Ranking nanobody variants against valyl-tRNA synthetase

The target is a valyl-tRNA synthetase sequence from Ectothiorhodospiraceae, possibly a single domain: MKMTREYGEGQNIITAYGGGGVQVNQVAHHESVVVLPDQLIPQWPVSRVDDLKLEALEPVLALSPEIVLLGTGPTLRWPPREVLYAIRAQGIGLEVMDTSAACRTYNIVMGEGRRVAAVLLIPG

The starting binder is this nanobody: EVQVVESGGGLVQPGGSLRLSCAASGFTFGSFIFNMGWYRQAPGNQHERVAIIYLSGRTEYPDSVKGRFTISRDNAKNTGYLQMNSLKSEDTAVYYCATILLGDDFFAKRYWGQGTQVTVSS

Predicted starting complex, target first:
């Protein structure tokens, strides 16, 4: 019996995207989620990029990522300009893409050993 | 079928050395080992990561083993290694290799070995 092998062991990996959700490790998320190699913020309160405000990102930025990947849902949608500018003004890398692309890019960047935060919007 | 197999565990005296191996096989075409990690669990404790090596060759270790343990990989053989020197009784644990494979679609899967026992005792 090796129950500890099945949960939270090692760095977070994104194993699937589809069916209205993102699978992180063995757990499906059907609401927006933030994924870092060593932390997970489930049930993140923003579902649509148009509603994104800098306050929602403050807990993510406090984790000191080198780069933020913003997955904007099924298609690429740009966040409000003030959010874009505020993040970039802090010297944090920001890449905007659809959520599927963000999932795949997260795995690449995480696997290179970089401190990445994937903010994955999942519209309800 | 993807398989991950550890070897090299055993009984060793304090101050001694062991080299663990982690062999991965059974990959689908286009997938590859992205990173490898070694974890250990002593009875009554949670898993502790003791080493990780990234595809770039960069490594990380916790303070408890830094300077004593060295992780390496041979990509041609799909094999990772953990060299453990200056072993202490508190290093006694079952050691597990974890590998992350990245598919050609860039989604990831993690595979664990069965574990190999390391016992450090006089």
């Amino acid at each position: 019996m090796k129950m500890t092998r099945e949960y939270g062991e090692g760095q977070n990996i994104i194993t699937a995207y589809g069916g209205g959700g993102v699978q992180v490790n063995q757990v499906a998320h059907h609401e927006s989620v933030v994924v870092l190699p060593d932390q997970l913020i489930p049930q993140w309160p923003v579902s649509r990029v148009d509603d994104l405000k800098l306050e929602a990102l403050e807990p993510v930025l406090a984790l000191s990522p080198e780069i933020v990947l913003l997955g904007t849902g099924p298609t690429l949608r740009w966040p409000p300009r003030e959010v874009l500018y505020a993040i970039r003004a802090q010297g944090i890398g920001l890449e905007v893409m659809d959520t599927s692309a963000a999932c795949r890019t997260y795995n690449i960047v995480m696997g290179e050993g970089r401190r990445v935060a994937a903010v994955l919007l999942i519209p309800g | 079928e993807v398989q991950v197999v550890e070897s090299g565990g055993g009984l060793v005296q304090p101050g001694g050395s062991l080299r663990l191996s982690c062999a991965a096989s059974g990959f689908t075409f286009g997938s590859f080992i992205f990173n490898m990690g070694w974890y250990r669990q002593a009875p009554g404790n949670q898993h502790e990561r003791v080493a990780i090596i990234y595809l770039s060759g960069r490594t990380e270790y916790p303070d408890s083993v830094k300077g004593r343990f060295t992780i390496s990989r041979d990509n041609a053989k799909n094999t990772g290694y953990l060299q453990m020197n200056s072993l202490k009784s508190e290093d006694t644990a079952v050691y597990y290799c974890a590998t992350i494979l990245l598919g050609d679609d860039f989604f990831a899967k993690r595979y664990w070995g069965q574990g190999t026992q390391v016992t450090v005792s006089s």

The site includes a target loop from G8 to I14, the strand T15 to Y17, and a helical stretch from C103 to E112, followed by G113. Numbering is sequential along each chain, with no antibody scheme. All structures and binding outcomes here come from computation, and none is measured. Every replacement is in the binder, and each mutant is built on and compared with the baseline, the best design so far.

Q: What does F34Y+L102M+A108S do, in CDR1 and CDR3?

A: It ranks far worse. No reliable complex emerges. In the baseline, binder F34 lies against the target helix, L102 grazes it, and A108 makes a backbone hydrogen bond with target I14. Added polarity may suit these spots poorly, but no single replacement can be blamed.

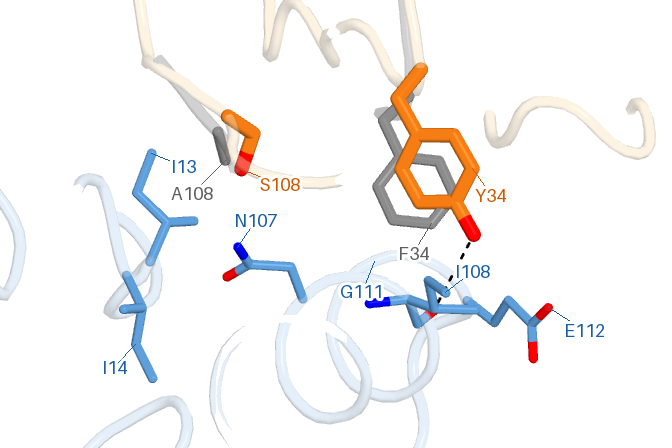
F34Y+A108S near target I13, I14 and I108, with old side chains gray, new ones orange and target residues blue. The close-ups each come from a single predicted structure, whose polar contacts are dashed; the discussion ignores those that don't recur across predictions.

Q: And A108V+R110D, both in CDR3?

A: This ranks far lower, with its placement uncertain. Branched valine may crowd the backbone pairing with target I14, while aspartate cannot donate a side-chain hydrogen bond to the target Q11 backbone as arginine can.

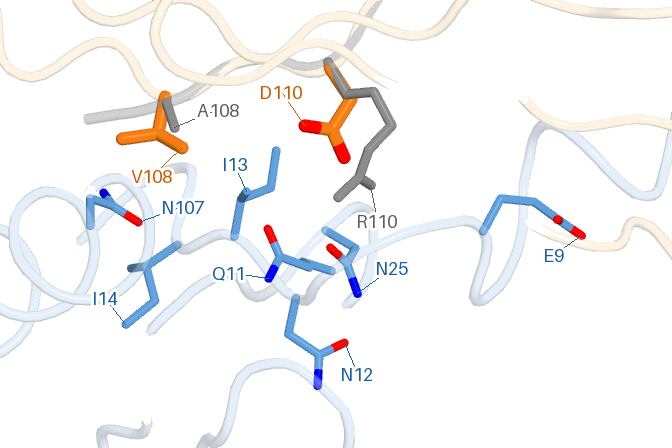
A108V+R110D laid onto the baseline pose, near target Q11, I13 and I14.

Q: How does F32I+I52L fare, in CDR1 and CDR2?

A: Predicted affinity is higher, and both replacements enter the baseline. Binder L52 rests against target Q11, which isoleucine only brushed, so shape may matter. Position 32 has no lasting contact either way, and binder F34 loses target N107, leaving the cause unsettled.

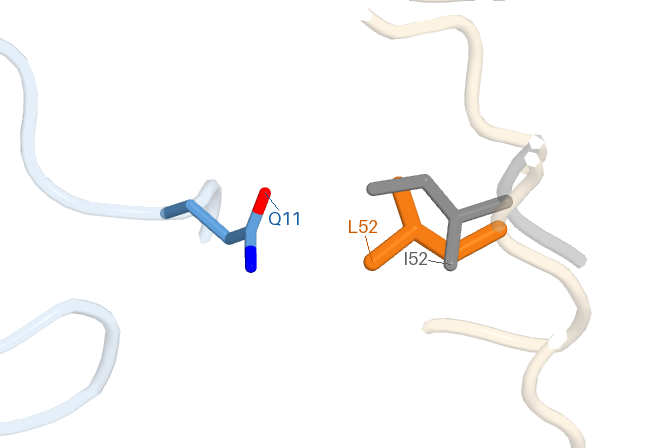
I52L beside target Q11.

Q: What about F34L+F106G+K109S, in CDR1 and CDR3?

A: It is predicted to bind more tightly and becomes the baseline. Binder L34 keeps target G111 but loses I108. Binder G106 gives up packing against target R104 and I108 while keeping its backbone bond to N107, and binder S109 stays peripheral. Meanwhile, binder L55 and S56 gain hydrogen bonds to the backbone of target G111 and E112. Less bulk may let CDR2 settle closer.

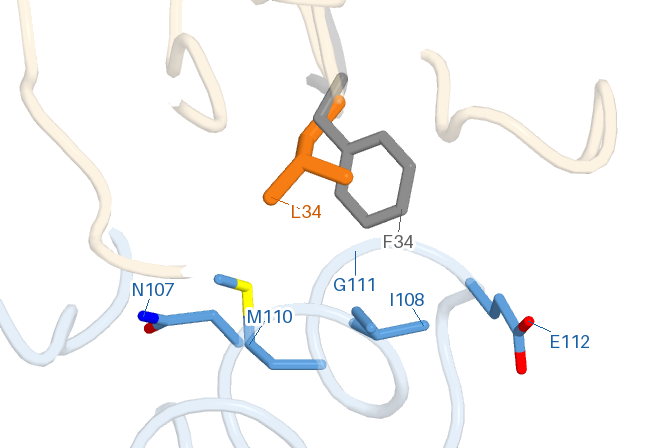
F34L beside target N107, I108 and G111.

Q: Where does Y54F+S56M+S109D rank, with changes in CDR2 and CDR3?

A: Lower than the baseline. Binder F54 preserves the ring's packing but loses the hydrogen bond to target Q11, and binder M56 loses the one to target E112. The missing hydroxyls are a plausible cost. Binder D109 only skims the surface.

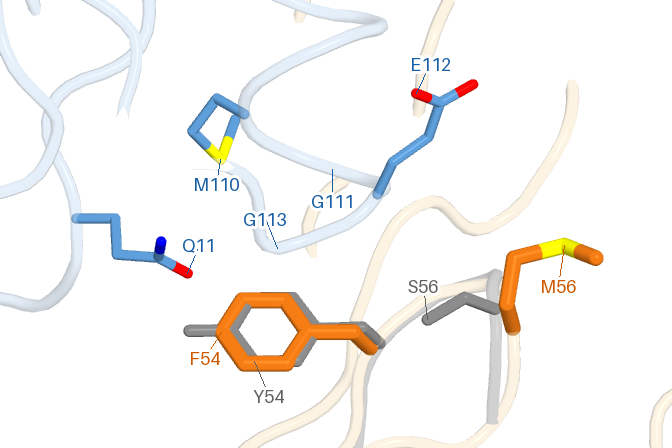
Y54F+S56M near target Q11, E112 and G113.

Q: Suppose phenylalanine returns to CDR1, in L34F+R110D?

A: Predicted affinity is much lower. Binder F34 touches more of the helix and D110 forms a salt bridge with target R5, but the nanobody shifts, losing hydrogen bonds to the backbone of target Q11 and G111. A new charge pair apparently cannot make up for that.

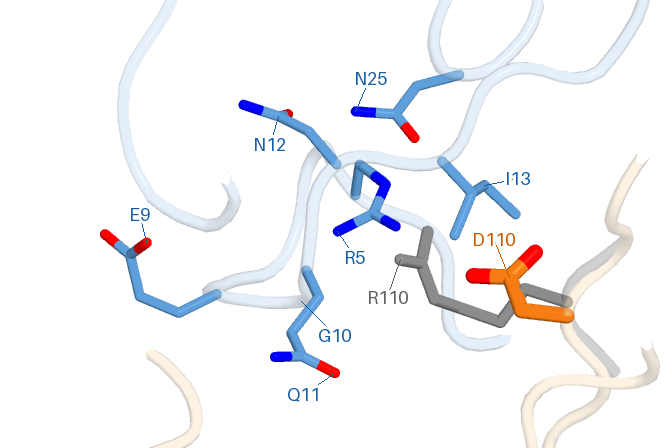
R110D near target R5, Q11 and I13.

Q: What follows from Y54W+R58K in CDR2?

A: The pair is predicted to weaken binding. Binder K58 still bonds to the target G113 backbone, but binder W54 no longer hydrogen-bonds to target Q11. Binder L55 and S56 also lose their bonds to the helix, suggesting that the larger ring displaces its neighbours.

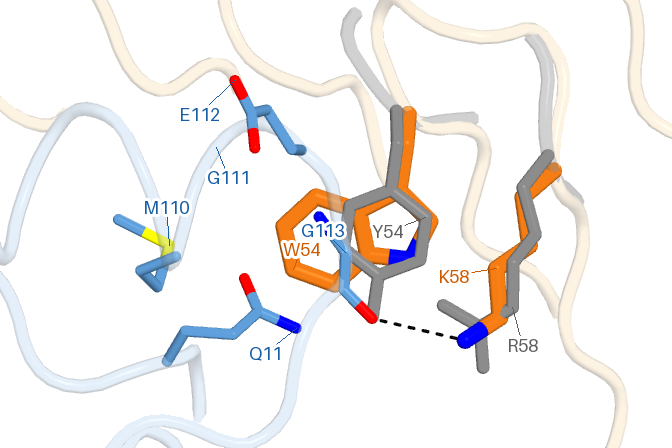
Y54W+R58K near target Q11, M110 and G113.

Q: How does CDR3 take I100M+R110S?

A: The mutant ranks worse. Binder M100 reaches beyond target I13 to N107, M110 and G111. The short binder S110, however, loses the bond to target Q11 and most contact with I13, which may outweigh the added packing.

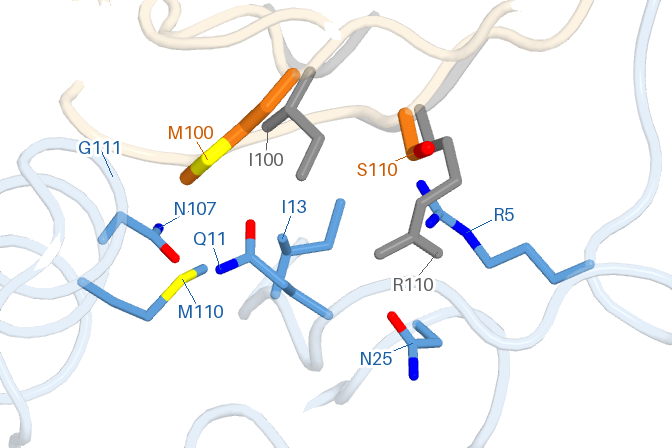
I100M+R110S near target Q11, I13 and M110.

Q: And the hydrophobic exchanges L34V+L52F, in CDR1 and CDR2?

A: This mutant is predicted to bind more weakly. Binder V34 still meets target G111 and binder F52 still meets target Q11, but binder Y54 loses its hydrogen bond to that glutamine. The cost may be indirect.

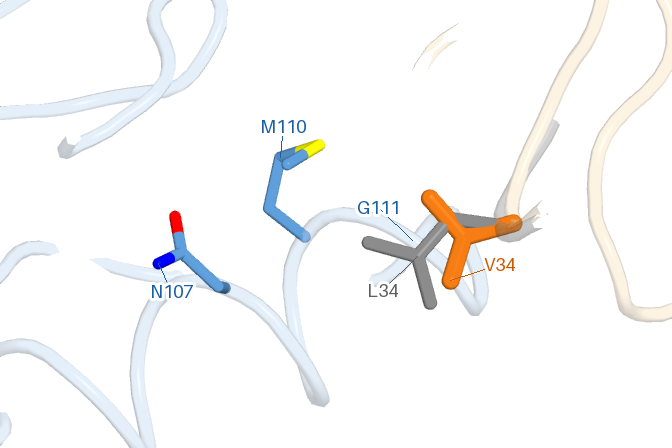
L34V beside target N107, M110 and G111.

Q: What happens with A108I+S109N in CDR3?

A: It ranks far worse, and no dependable pose is found. Binder A108 normally sits against target I13 and N107 while pairing with the I14 backbone, so isoleucine may not fit. A contribution from binder N109 cannot be excluded.

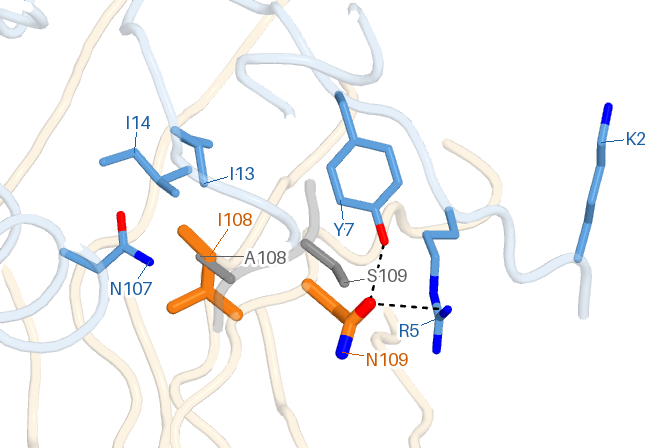
A108I+S109N near target I13, I14 and N107.

Q: Staying in CDR3, what of D105F+R110K?

A: Predicted affinity is lower. Binder position 105 remains at the fringe of target R104. Binder K110 keeps the contacts with target Q11 and I13 and adds a hydrogen bond to the E9 backbone. The contacts do not explain this result.

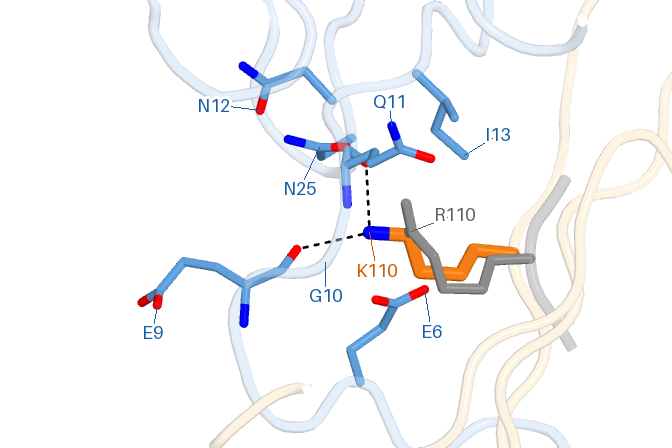
R110K near target E9, Q11 and I13.

Q: How does L34N+G106T+R110F compare, across CDR1 and CDR3?

A: It ranks much lower and cannot be placed with confidence. Asparagine puts a polar group where leucine met target G111, threonine restricts a flexible backbone, and phenylalanine has no side-chain donor for target Q11. Any of these could contribute.

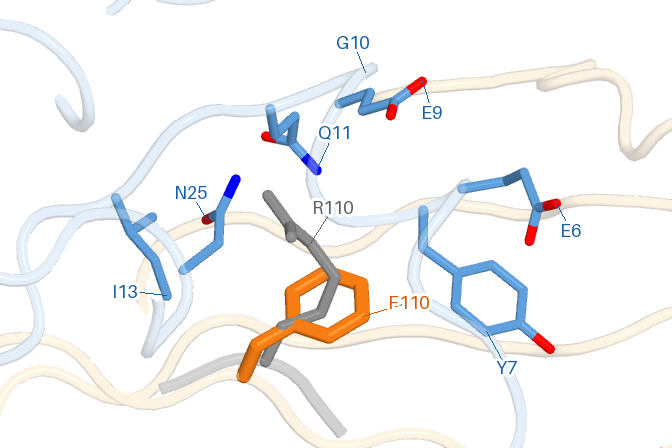
R110F near target G10, Q11 and I13.

Q: What comes of N35V+L52I, in CDR1 and CDR2?

A: The pair is predicted to strengthen binding and is carried forward. Both positions let go of target Q11, with binder V35 now lightly touching target M110 and G111. Binder Y54 gains packing against target G111, and binder S56 against target E112. A closer fit at the helix end may repay the lost hydrogen bond of binder N35. Since position 52 has now gone both ways in improved mutants, neither leucine nor isoleucine is clearly preferred.

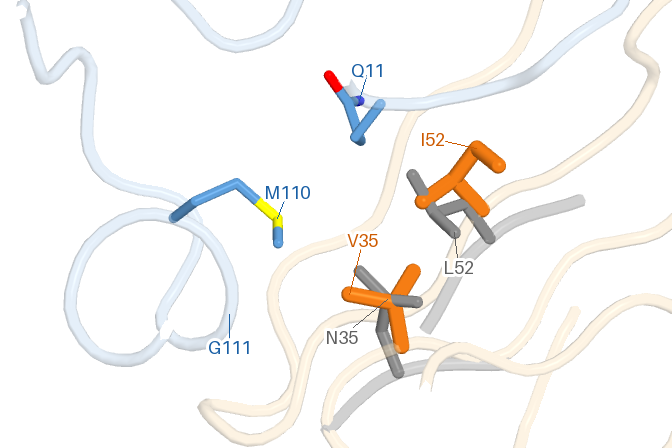
N35V+L52I near target Q11, M110 and G111.

Q: What is the effect of Y54T+R58E in CDR2?

A: Predicted affinity is far lower. Binder T54 loses the bond to target Q11 and most of the ring's packing along G111 to G113. Binder E58 loses the bond to the target G113 backbone, as expected when an acceptor replaces a donor.

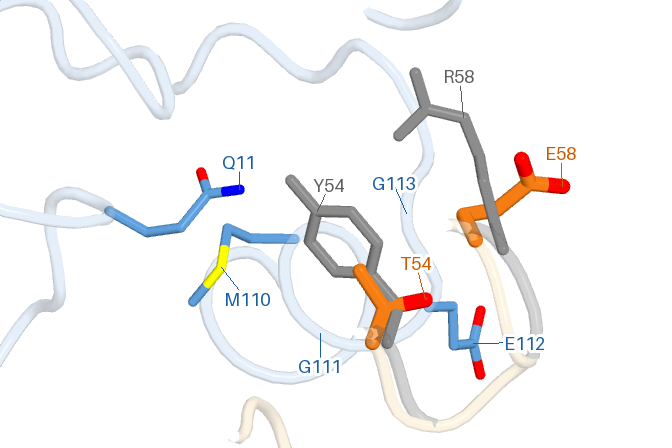
Y54T+R58E near target Q11, E112 and G113.

Q: And R58P+F107L, in CDR2 and CDR3?

A: This ranks far worse. The nanobody shifts, and proline offers no hydrogen bond to target G113. Binder L107 retains target T15 and A16 but loses I14, Y17 and R104, so leucine seems too small to span strand and helix.

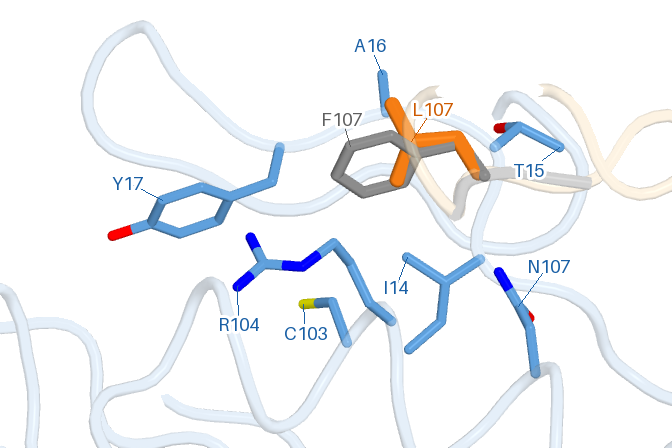
F107L near target T15, A16, Y17 and R104.

Q: Where does F29S+F107L+R110L land, in CDR1 and CDR3?

A: It is predicted to bind much more weakly. Binder position 29 has no persistent contact before or after. Binder L107 again covers only target T15 and A16, and binder L110 loses target G10 and the Q11 bond, making CDR3 the likelier cause.

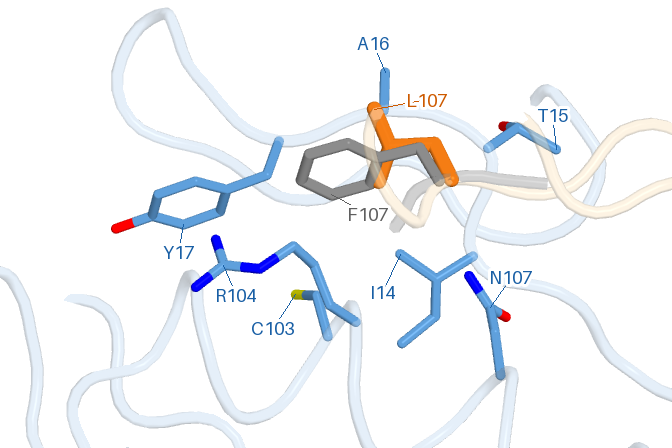
F107L in this mutant, near target I14 to Y17 and R104.

The best design carries F32I+F34L+N35V+F106G+K109S, with position 52 back at isoleucine. It ranks far better than the start, and its interface is predicted with confidence: EVQVVESGGGLVQPGGSLRLSCAASGFTFGSIILVMGWYRQAPGNQHERVAIIYLSGRTEYPDSVKGRFTISRDNAKNTGYLQMNSLKSEDTAVYYCATILLGDDGFASRYWGQGTQVTVSS

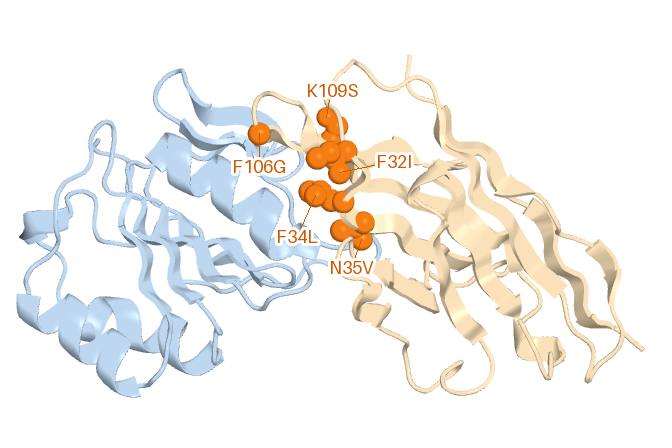
The final complex, with the target pale blue, the binder pale orange and side chains that differ from the start as orange spheres.

So what does this target want? Replacements always come in groups here, so preferences at single positions are inferences. In binder CDR3, the predictions favor aromatic F107 spanning the target strand and helix, small A108 pairing with the target I14 backbone, and R110 reaching the target Q11 backbone. In CDR2, they favor Y54, with its ring at the helix end and its hydroxyl at target Q11, alongside L55, S56 and R58 bonding to the backbone of target G111 to G113. Modest hydrophobic residues at binder 34 and 35, with glycine at 106, accompany that fit.

The predictions argue against enlarging binder A108, shrinking F107, exchanging Y54 or R110 even for similar residues, and putting an acid or proline at binder 58. They also disfavor extra packing or a new salt bridge gained at the expense of hydrogen bonds to the target backbone.